# Mutating a minibinder against an OB-fold protein

The target is an OB-fold nucleic acid binding domain-containing protein from Flavobacteriaceae.

Target sequence: MEAKPEVYLNAETLISHFKNKDENFLEAEKIVSIEGTIKEINSLNNRMTILLEGGVDESACVICDMQTDQTKGLKKFKPKDTIRLKGVFKGFLKDAIFLNCVISQRKINE

Starting binder sequence: QSFEEKMDKIKKKLEESEEGKEVLEELNERAEKAEKSGKISSLLEAIQVYLNVHLPRFKKEVEKILKEQ

In silico complex, binder last:
């Protein structure tokens, strides 16, 4: 079994590649550290998800499905805040999708 | 029940609305690649997350189909 390297991306870069049809840019099941500006924090059907902006005037976003133990850490965050997450890339539909996401331990004012 | 049968049921359910039809276009494009690359379960997980955010009523319907025998 081979250990997967950690990949570091920002949301705008990822979305730009997929919108330009560079769909081999990132393979499904890669573990990625993804940083971006929060567009929305969604809590529906017992799932907590963070939507990261895909860029100026860009409707496509990065959807990050959070692990259930991350709910308290997310209370400090609001739309337009910057956040870094780690998760498993699952693919691109109309948005990029990550699962099993956790907040990375970056310095963010309390 | 085969992946093809479940996928056909999901596609049929999505065709029932305009919002679902847009997802169906993307699903059709991705499903062939996912089947060839062996990443079908990744695609199924991705669509469930997508639907939960944008079309939450469809998420429950898709979950029911995926659990059928």
């Amino acid at each position: 079994m081979e250990a997967k390297p950690e990949v570091y991306l920002n949301a705008e870069t990822l979305i730009s590649h997929f919108k330009n049809k560079d769909e081999n840019f990132l393979e499904a099941e890669k573990i990625v550290s993804i940083e971006g500006t929060i567009k929305e924090i969604n809590s529906l059907n017992n799932r907590m998800t963070i939507l990261l902006e895909g860029g100026v005037d860009e409707s496509a976003c990065v959807i990050c499905d959070m692990q259930t133990d991350q709910t308290k850490g997310l209370k400090k965050f609001k739309p337009k805040d910057t956040i870094r997450l780690k998760g498993v890339f699952k693919g691109f539909l109309k948005d990029a999708i990550f699962l099993n996401c956790v907040i990375s331990q970056r310095k963010i004012n309390e | 029940q085969s992946f093809e049968e479940k996928m056909d049921k999901i596609k049929k359910k999505l065709e029932e609305s305009e919002e679902g039809k847009e997802v169906l276009e993307e699903l059709n494009e991705r499903a062939e690649k996912a089947e060839k690359s062996g990443k079908i379960s990744s695609l199924l997980e991705a669509i469930q997350v997508y639907l939960n955010v944008h079309l939450p009523r469809f998420k429950k319907e898709v979950e029911k189909i995926l659990k059928e025998q």

All structures and binding outcomes here are computed, and none has been checked by experiment.

## E22→Y + Y50→N

Would the binder bind better or worse after E22→Y + Y50→N?

Prediction: Much worse, so the starting design remains the reference, the design to beat. In it, binder E22 on helix 2 forms a salt bridge with target K94, and Y50 on helix 3 lies against target L93, K94, D95 and I97. The mutant cannot be placed reliably. Losing the charge pair, the broad aromatic surface or both could be responsible.

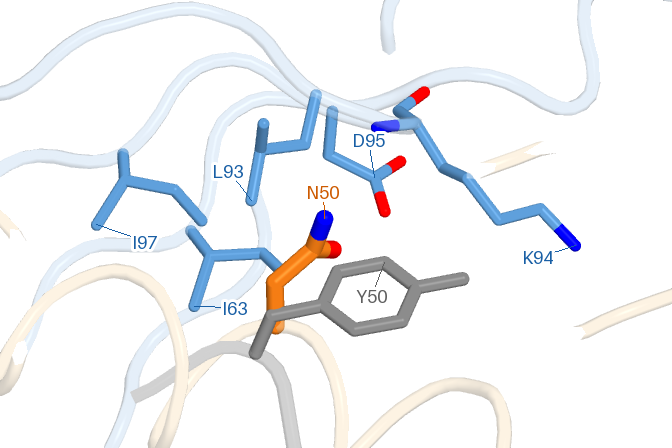
Binder Y50→N, with the old side chain gray, the new one orange, and target I63, L93, K94, D95 and I97 blue. Throughout, dashed lines are the polar contacts of just the one model drawn; only those that persist from model to model count as bonds in the text.

## S42→Y + E45→W + Y50→D

Would the S42→Y + E45→W + Y50→D mutant bind more weakly than the reference, or more strongly?

Prediction: Far more weakly, most likely, with no dependable bound structure. On helix 3, bulky rings replace S42, which hydrogen-bonds to target E29, and E45, which pairs with target K90. Aspartate at 50 would also bring a negative charge near target D95. Any of these could disrupt the fit.

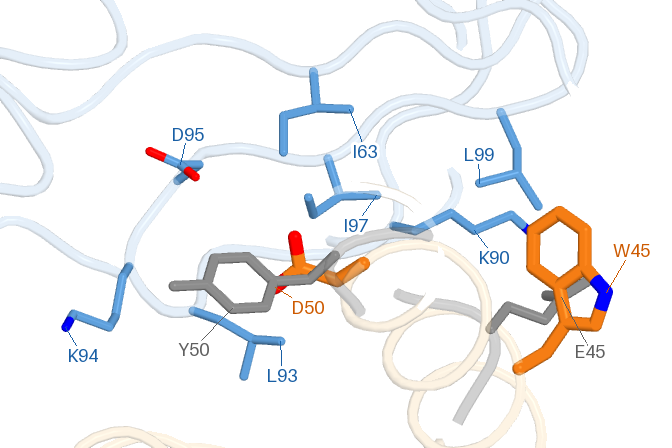
Binder E45→W + Y50→D, laid onto the reference pose, near target K90, L93, D95 and L99.

## K39→H

What is the effect of K39→H on binding?

Prediction: Strongly positive, and this mutant becomes the reference. The lysine, in a binder loop, touches target A28 and hydrogen-bonds to its backbone. Histidine rests against both target E27 and A28 and hydrogen-bonds to E27, suggesting that a compact polar ring suits this target loop. Elsewhere, binder L27 gains contact with target L93, while binder Y50 loses target I97 and binder N52 loosens from target N45 and R47.

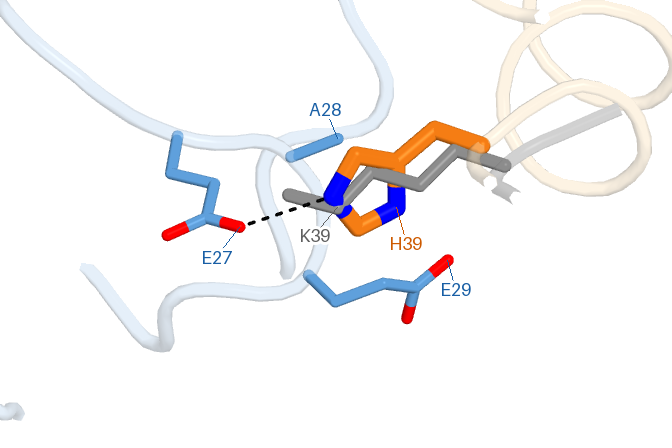
Binder K39→H beside target E27, A28 and E29.

## R30→H + N52→D

Does R30→H + N52→D raise binding?

Prediction: It doesn't; it lowers it sharply. R30 on helix 2 forms a salt bridge with target E23, hydrogen-bonds to the backbone of target F92, and lies along F92 and L93. The shorter histidine keeps only L93, which binder L27 now loses. Position 52 on helix 3 only grazes the target before and after, so position 30 is the likelier cause.

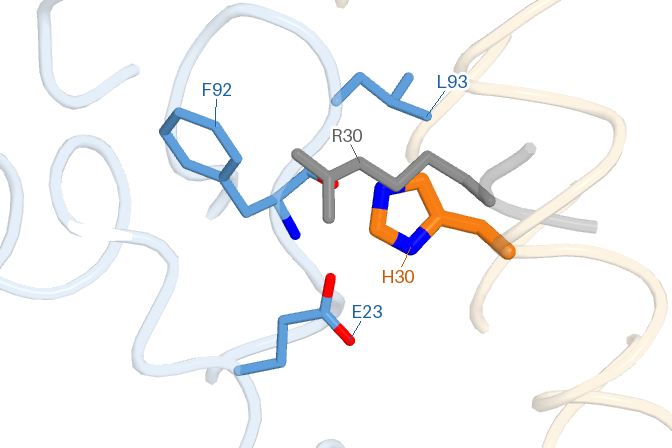
Binder R30→H near target E23, F92 and L93.

## E45→Y

Would the binder bind better or worse after E45→Y?

Prediction: Worse, apparently. Binder E45 pairs with target K90 and leans on target L99, though it sits near the like charge of target E29. Tyrosine merely brushes L99. It seems to give up the salt bridge without supplying packing in return.

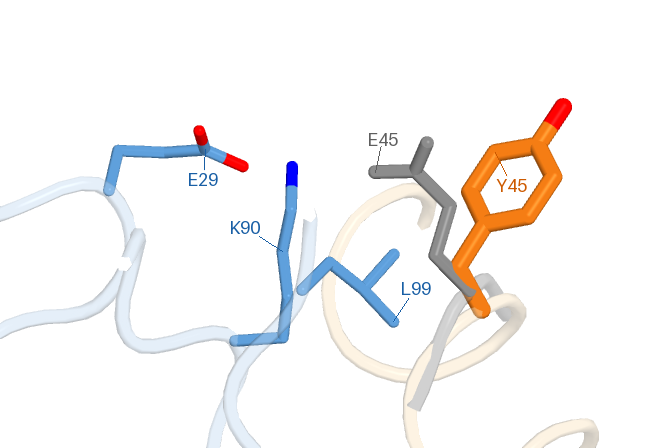
Binder E45→Y among target E29, K90 and L99.

## L27→F + R30→K + H39→N + Q48→I

Would the L27→F + R30→K + H39→N + Q48→I mutant bind more weakly or more strongly?

Prediction: Much more weakly, most likely. Binder F27 hardly reaches target L93. K30 keeps the salt bridge to target E23 but loses target F92 and L93, and N39 keeps target A28 but loses target E27. I48 drops a faint contact with target R47, whose like charge binder K59 now approaches. These losses may add up.

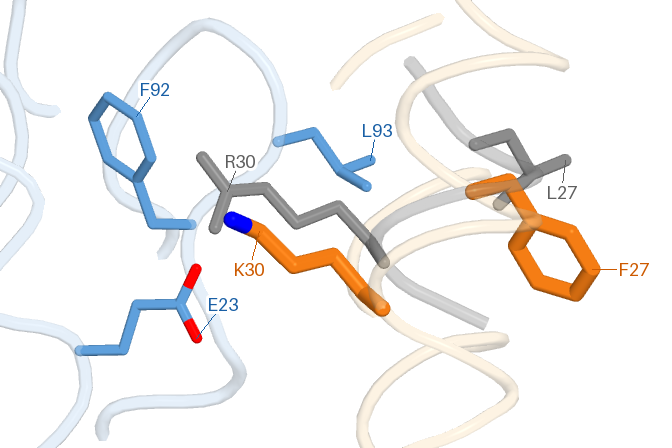
Binder R30→K + L27→F near target E23, F92 and L93.

## R30→K + E35→I + S42→A + V49→I

What is the effect of R30→K + E35→I + S42→A + V49→I?

Prediction: Positive, and all four mutations enter the reference. On helix 3, I49 meets target D65, I97 and L99 as valine does, perhaps filling the space more fully, while A42 trades a hydrogen bond to target E29 for packing. K30 retains arginine's contacts except the hydrogen bond to target F92, and I35 has no lasting contact. The backbone of binder E22 gains a hydrogen bond to target K94. No single mutation can take the credit.

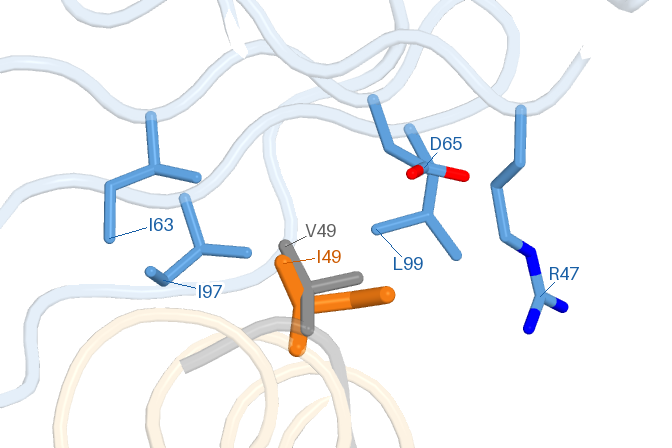
Binder V49→I facing target R47, I63, D65, I97 and L99.

## V23→L + K59→L

Does V23→L + K59→L raise binding?

Prediction: It does, and both are carried forward. On helix 2, V23 only skims target K94, whereas the longer leucine settles against target L93 and K94. On helix 4, L59 meets target N45 where lysine has no stable partner. Binder E26 gains a hydrogen bond to the backbone of target K94, and binder N52 regains target N45 and R47. Closer packing at both sites plausibly helps.

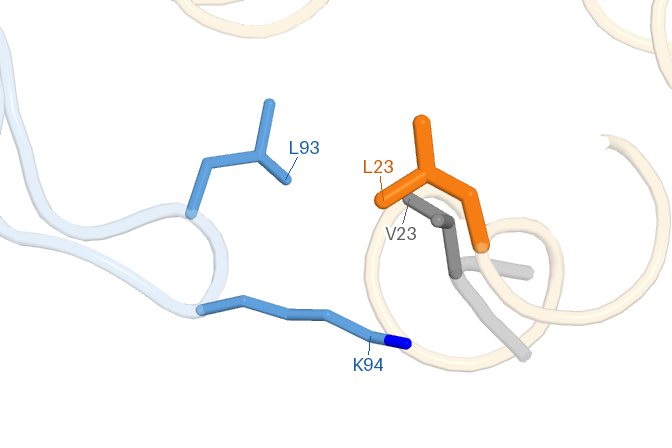
Binder V23→L beside target L93 and K94.

## K13→V + E15→R + F58→H

Would the binder bind better or worse after K13→V + E15→R + F58→H?

Prediction: Better, and the reference takes all three. Positions 13 and 15 on helix 1 and 58 on helix 4 make no consistent target contact before or after, so the contacts do not explain the gain.

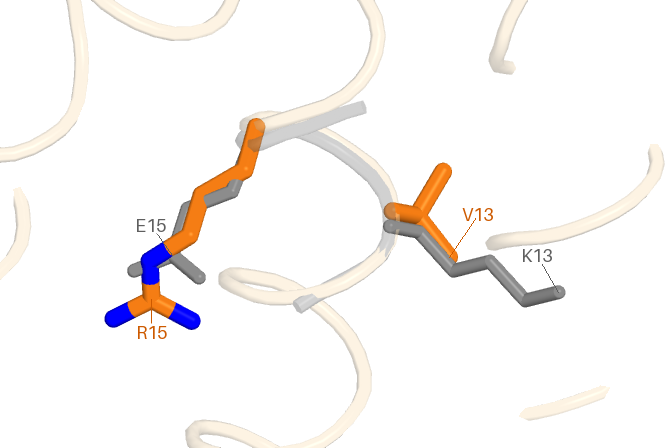
Binder K13→V + E15→R, with no target residue close enough to draw.

## L27→M + K33→V + N52→L

Would the L27→M + K33→V + N52→L mutant bind more weakly or more strongly?

Prediction: Probably neither; roughly equal, and the reference stays. Binder M27 loosens from target L93, and V33 on helix 2 gives up a salt bridge and hydrogen bond to target E23. L52 keeps target R47 but loses the hydrogen bond to target N45. New contacts, from binder K30 to the backbone of target F92 and binder H39 to target E29, may compensate.

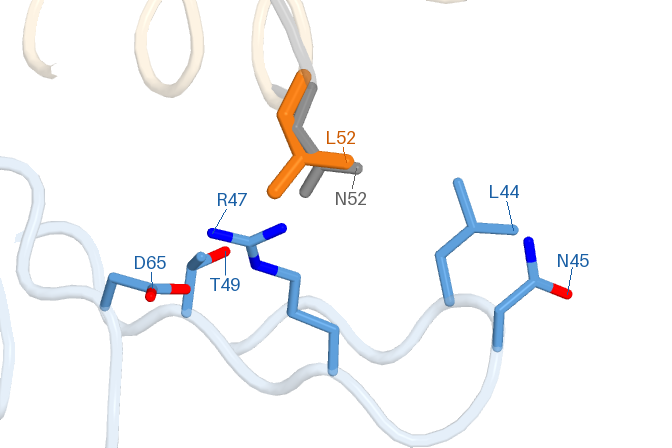
Binder N52→L near target L44, N45 and R47.

## K30→F + A46→R + E63→R

What is the effect of K30→F + A46→R + E63→R on binding?

Prediction: Strongly negative, with no convincing bound arrangement. In the reference, K30 lies on target F92, A46 sits against target I97, and E63 on helix 4 grazes target R47. Arginine may be too large for alanine's place, though the other mutations could contribute.

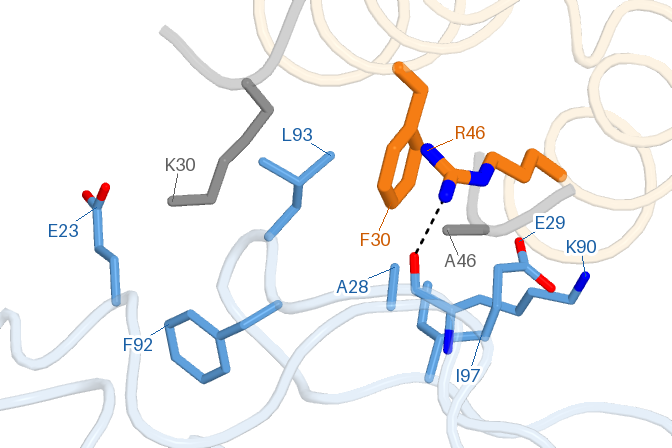
Binder A46→R + K30→F near target E23, K90, F92 and I97.

## E22→K + I47→F

Does E22→K + I47→F raise binding?

Prediction: It doesn't; it lowers it. Binder position 22 loses its backbone hydrogen bond to target K94 and now carries the same charge as that lysine. F47 on helix 3 still meets target L93, but binder Y50 loses L93 and gains target D95. Charge reversal or crowding by the ring could explain the decline.

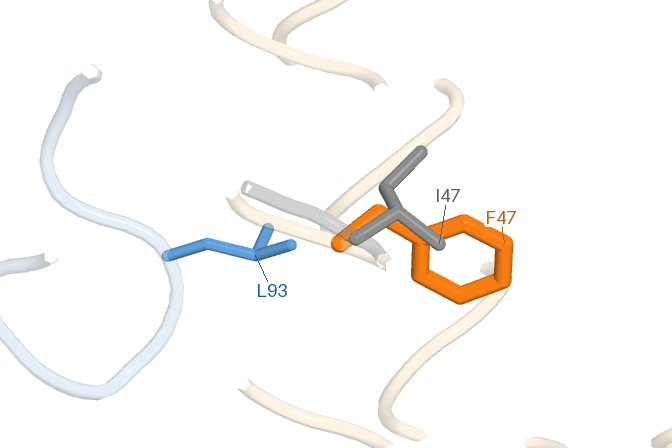
Binder I47→F beside target L93.

## K33→Y + A42→N + E45→M + I49→D

Would the binder bind better or worse after K33→Y + A42→N + E45→M + I49→D?

Prediction: Much worse, apparently, and its placement is uncertain. The mutations remove salt bridges to target E23 and K90 and enlarge binder residue 42 beside K90. Aspartate at 49 looks especially costly, since it would face acidic D65 and nonpolar I97 and L99 on the target, but its effect is not isolated.

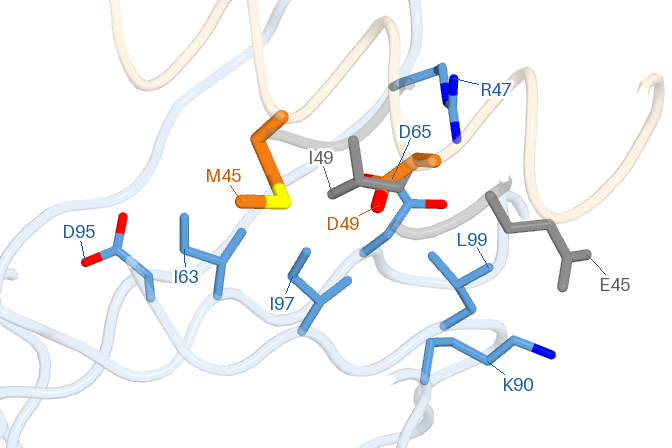
Binder I49→D + E45→M near target D65, K90, I97 and L99.

## E45→Y on the updated reference

Would the E45→Y mutant now bind more weakly than the reference, or more strongly?

Prediction: Probably neither; roughly equal, so E45 stays. The salt bridge goes again, but this time tyrosine lies against target K90 and L99. Binder I49 also gains target I63, and binder E63 pairs with target R47. These contacts may offset the loss, suggesting that a mutation's cost depends on the surrounding design.

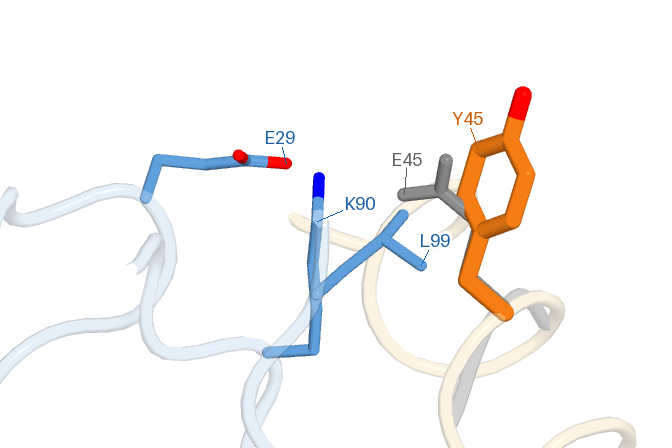
Binder E45→Y among target E29, K90 and L99.

## H39→S + E45→D

What is the effect of H39→S + E45→D on binding?

Prediction: Strongly negative, and no reliable complex emerges. Serine lacks the ring that rests on target E27 and A28, while aspartate keeps the charge facing target K90 with less reach. Given the earlier gain from histidine alone, its removal is the likelier cause.

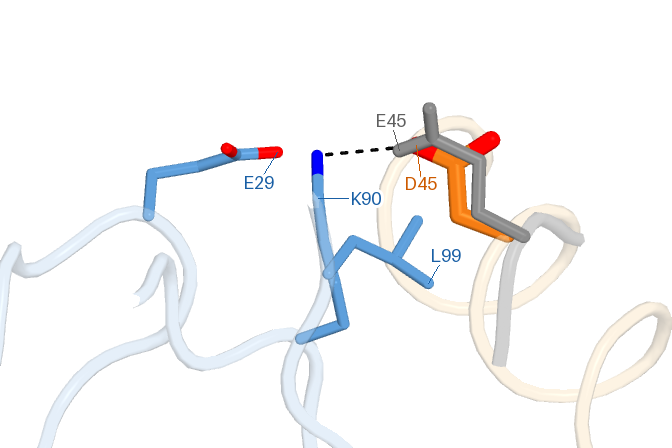
Binder E45→D near target E29, K90 and L99.

## L23→E + L43→D + I47→W + I49→V

Does L23→E + L43→D + I47→W + I49→V raise binding?

Prediction: It doesn't; it lowers it greatly, leaving the bound position unresolved. Acids replace binder L23, which covers target L93 and K94, and binder L43, which grazes target K90 and may support the binder's fold. Tryptophan adds bulk beside target L93, and valine trims position 49. Disturbed nonpolar packing is a plausible explanation.

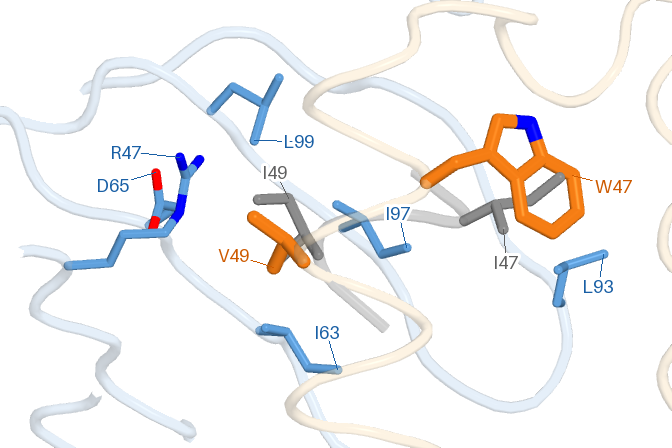
Binder I49→V + I47→W near target D65, L93, I97 and L99.

## L59→V

Would the binder bind better or worse after L59→V?

Prediction: Neither; it should be similar, and L59 stays. The shorter valine scarcely reaches target N45, while binder K30 gains a hydrogen bond to the backbone of target F92 and binder Y50 gains target I97. Close packing at 59 appears dispensable.

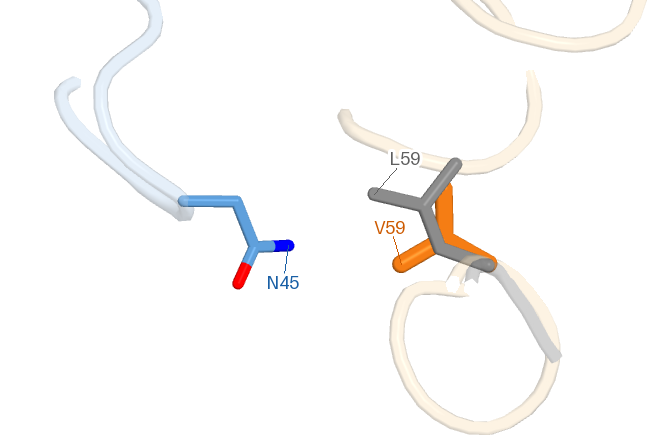
Binder L59→V beside target N45.

## A46→Q

Would the A46→Q mutant bind more weakly or more strongly?

Prediction: Far more weakly, most likely. Binder A46 sits directly against target I97, and this mutation alone leaves no trustworthy bound structure. Helix 3 probably lies too close to the target strands for a long polar side chain, which also fits the mutant containing A46→R.

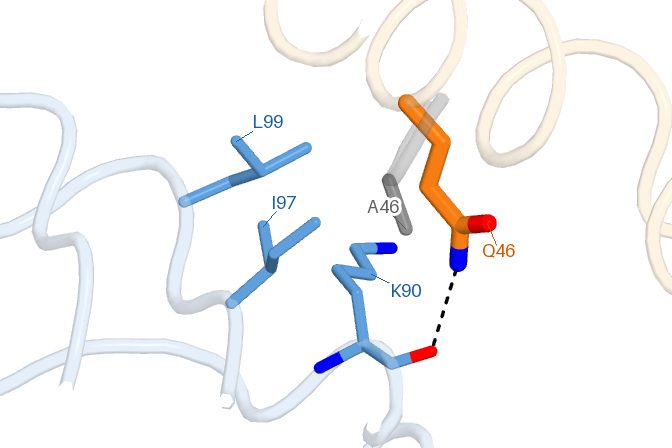
Binder A46→Q facing target K90, I97 and L99.

## K33→L + E45→D + H54→R

What is the effect of K33→L + E45→D + H54→R?

Prediction: Neutral, and the reference is unchanged. Binder L33 replaces polar bonds to target E23 with packing, and D45 preserves the salt bridge to target K90. On helix 3, R54 turns a hydrogen bond with target D95 into a salt bridge and reaches the backbone of target S59. Gains and losses may balance. The tolerance of D45 here further implicates serine in the H39→S + E45→D result.

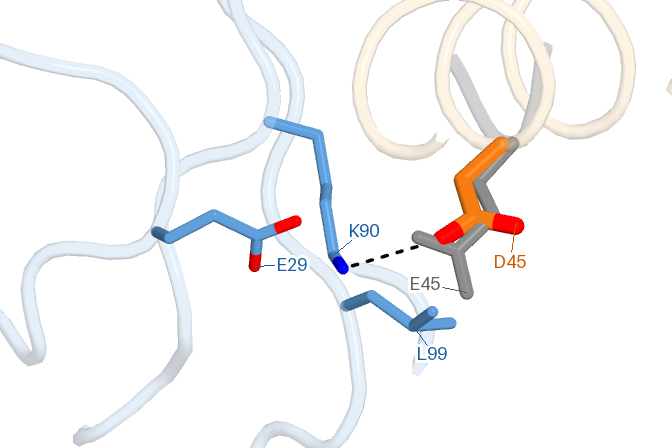
Binder E45→D among target E29, K90 and L99.

## The resulting design

The best design carries K13→V + E15→R + V23→L + R30→K + E35→I + K39→H + S42→A + V49→I + F58→H + K59→L. Its interface is modelled with confidence, and it is predicted to bind far better than the start.

Final binder sequence: QSFEEKMDKIKKVLRESEEGKELLEELNEKAEKAIKSGHISALLEAIQIYLNVHLPRHLKEVEKILKEQ

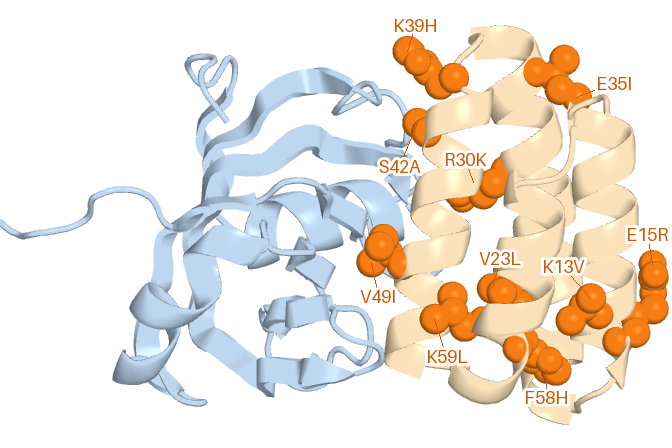
The final complex, with the target pale blue, the binder pale orange, and side chains that differ from the start as orange spheres.

## What this target wants from a binder

The predictions favor a close, largely nonpolar fit between binder helix 3 and the target strands. That means a small alanine at 46, a branched hydrophobic residue such as isoleucine at 49, and the never-mutated V53 against target T49, L51 and I63. Around target L93 and K94, they favor packing from binder L23, L27, I47 and Y50. Histidine at 39, against target E27 and A28, is the clearest individual gain.

At the polar edges, the favored designs keep lysine or arginine at 30 near target E23 and F92, and a hydrogen-bond donor at 54 for target D95. An acid at 45 suits target K90, although tyrosine is tolerated in one setting. Binder positions 33, 52 and 59 appear more forgiving.

The predictions argue most directly against a long side chain at 46. Less certainly, because these mutations come in groups, they disfavor acids at 23, 43, 49 or 50, large rings at 47, a positive charge at 22, and smaller polar replacements for H39 or Y50.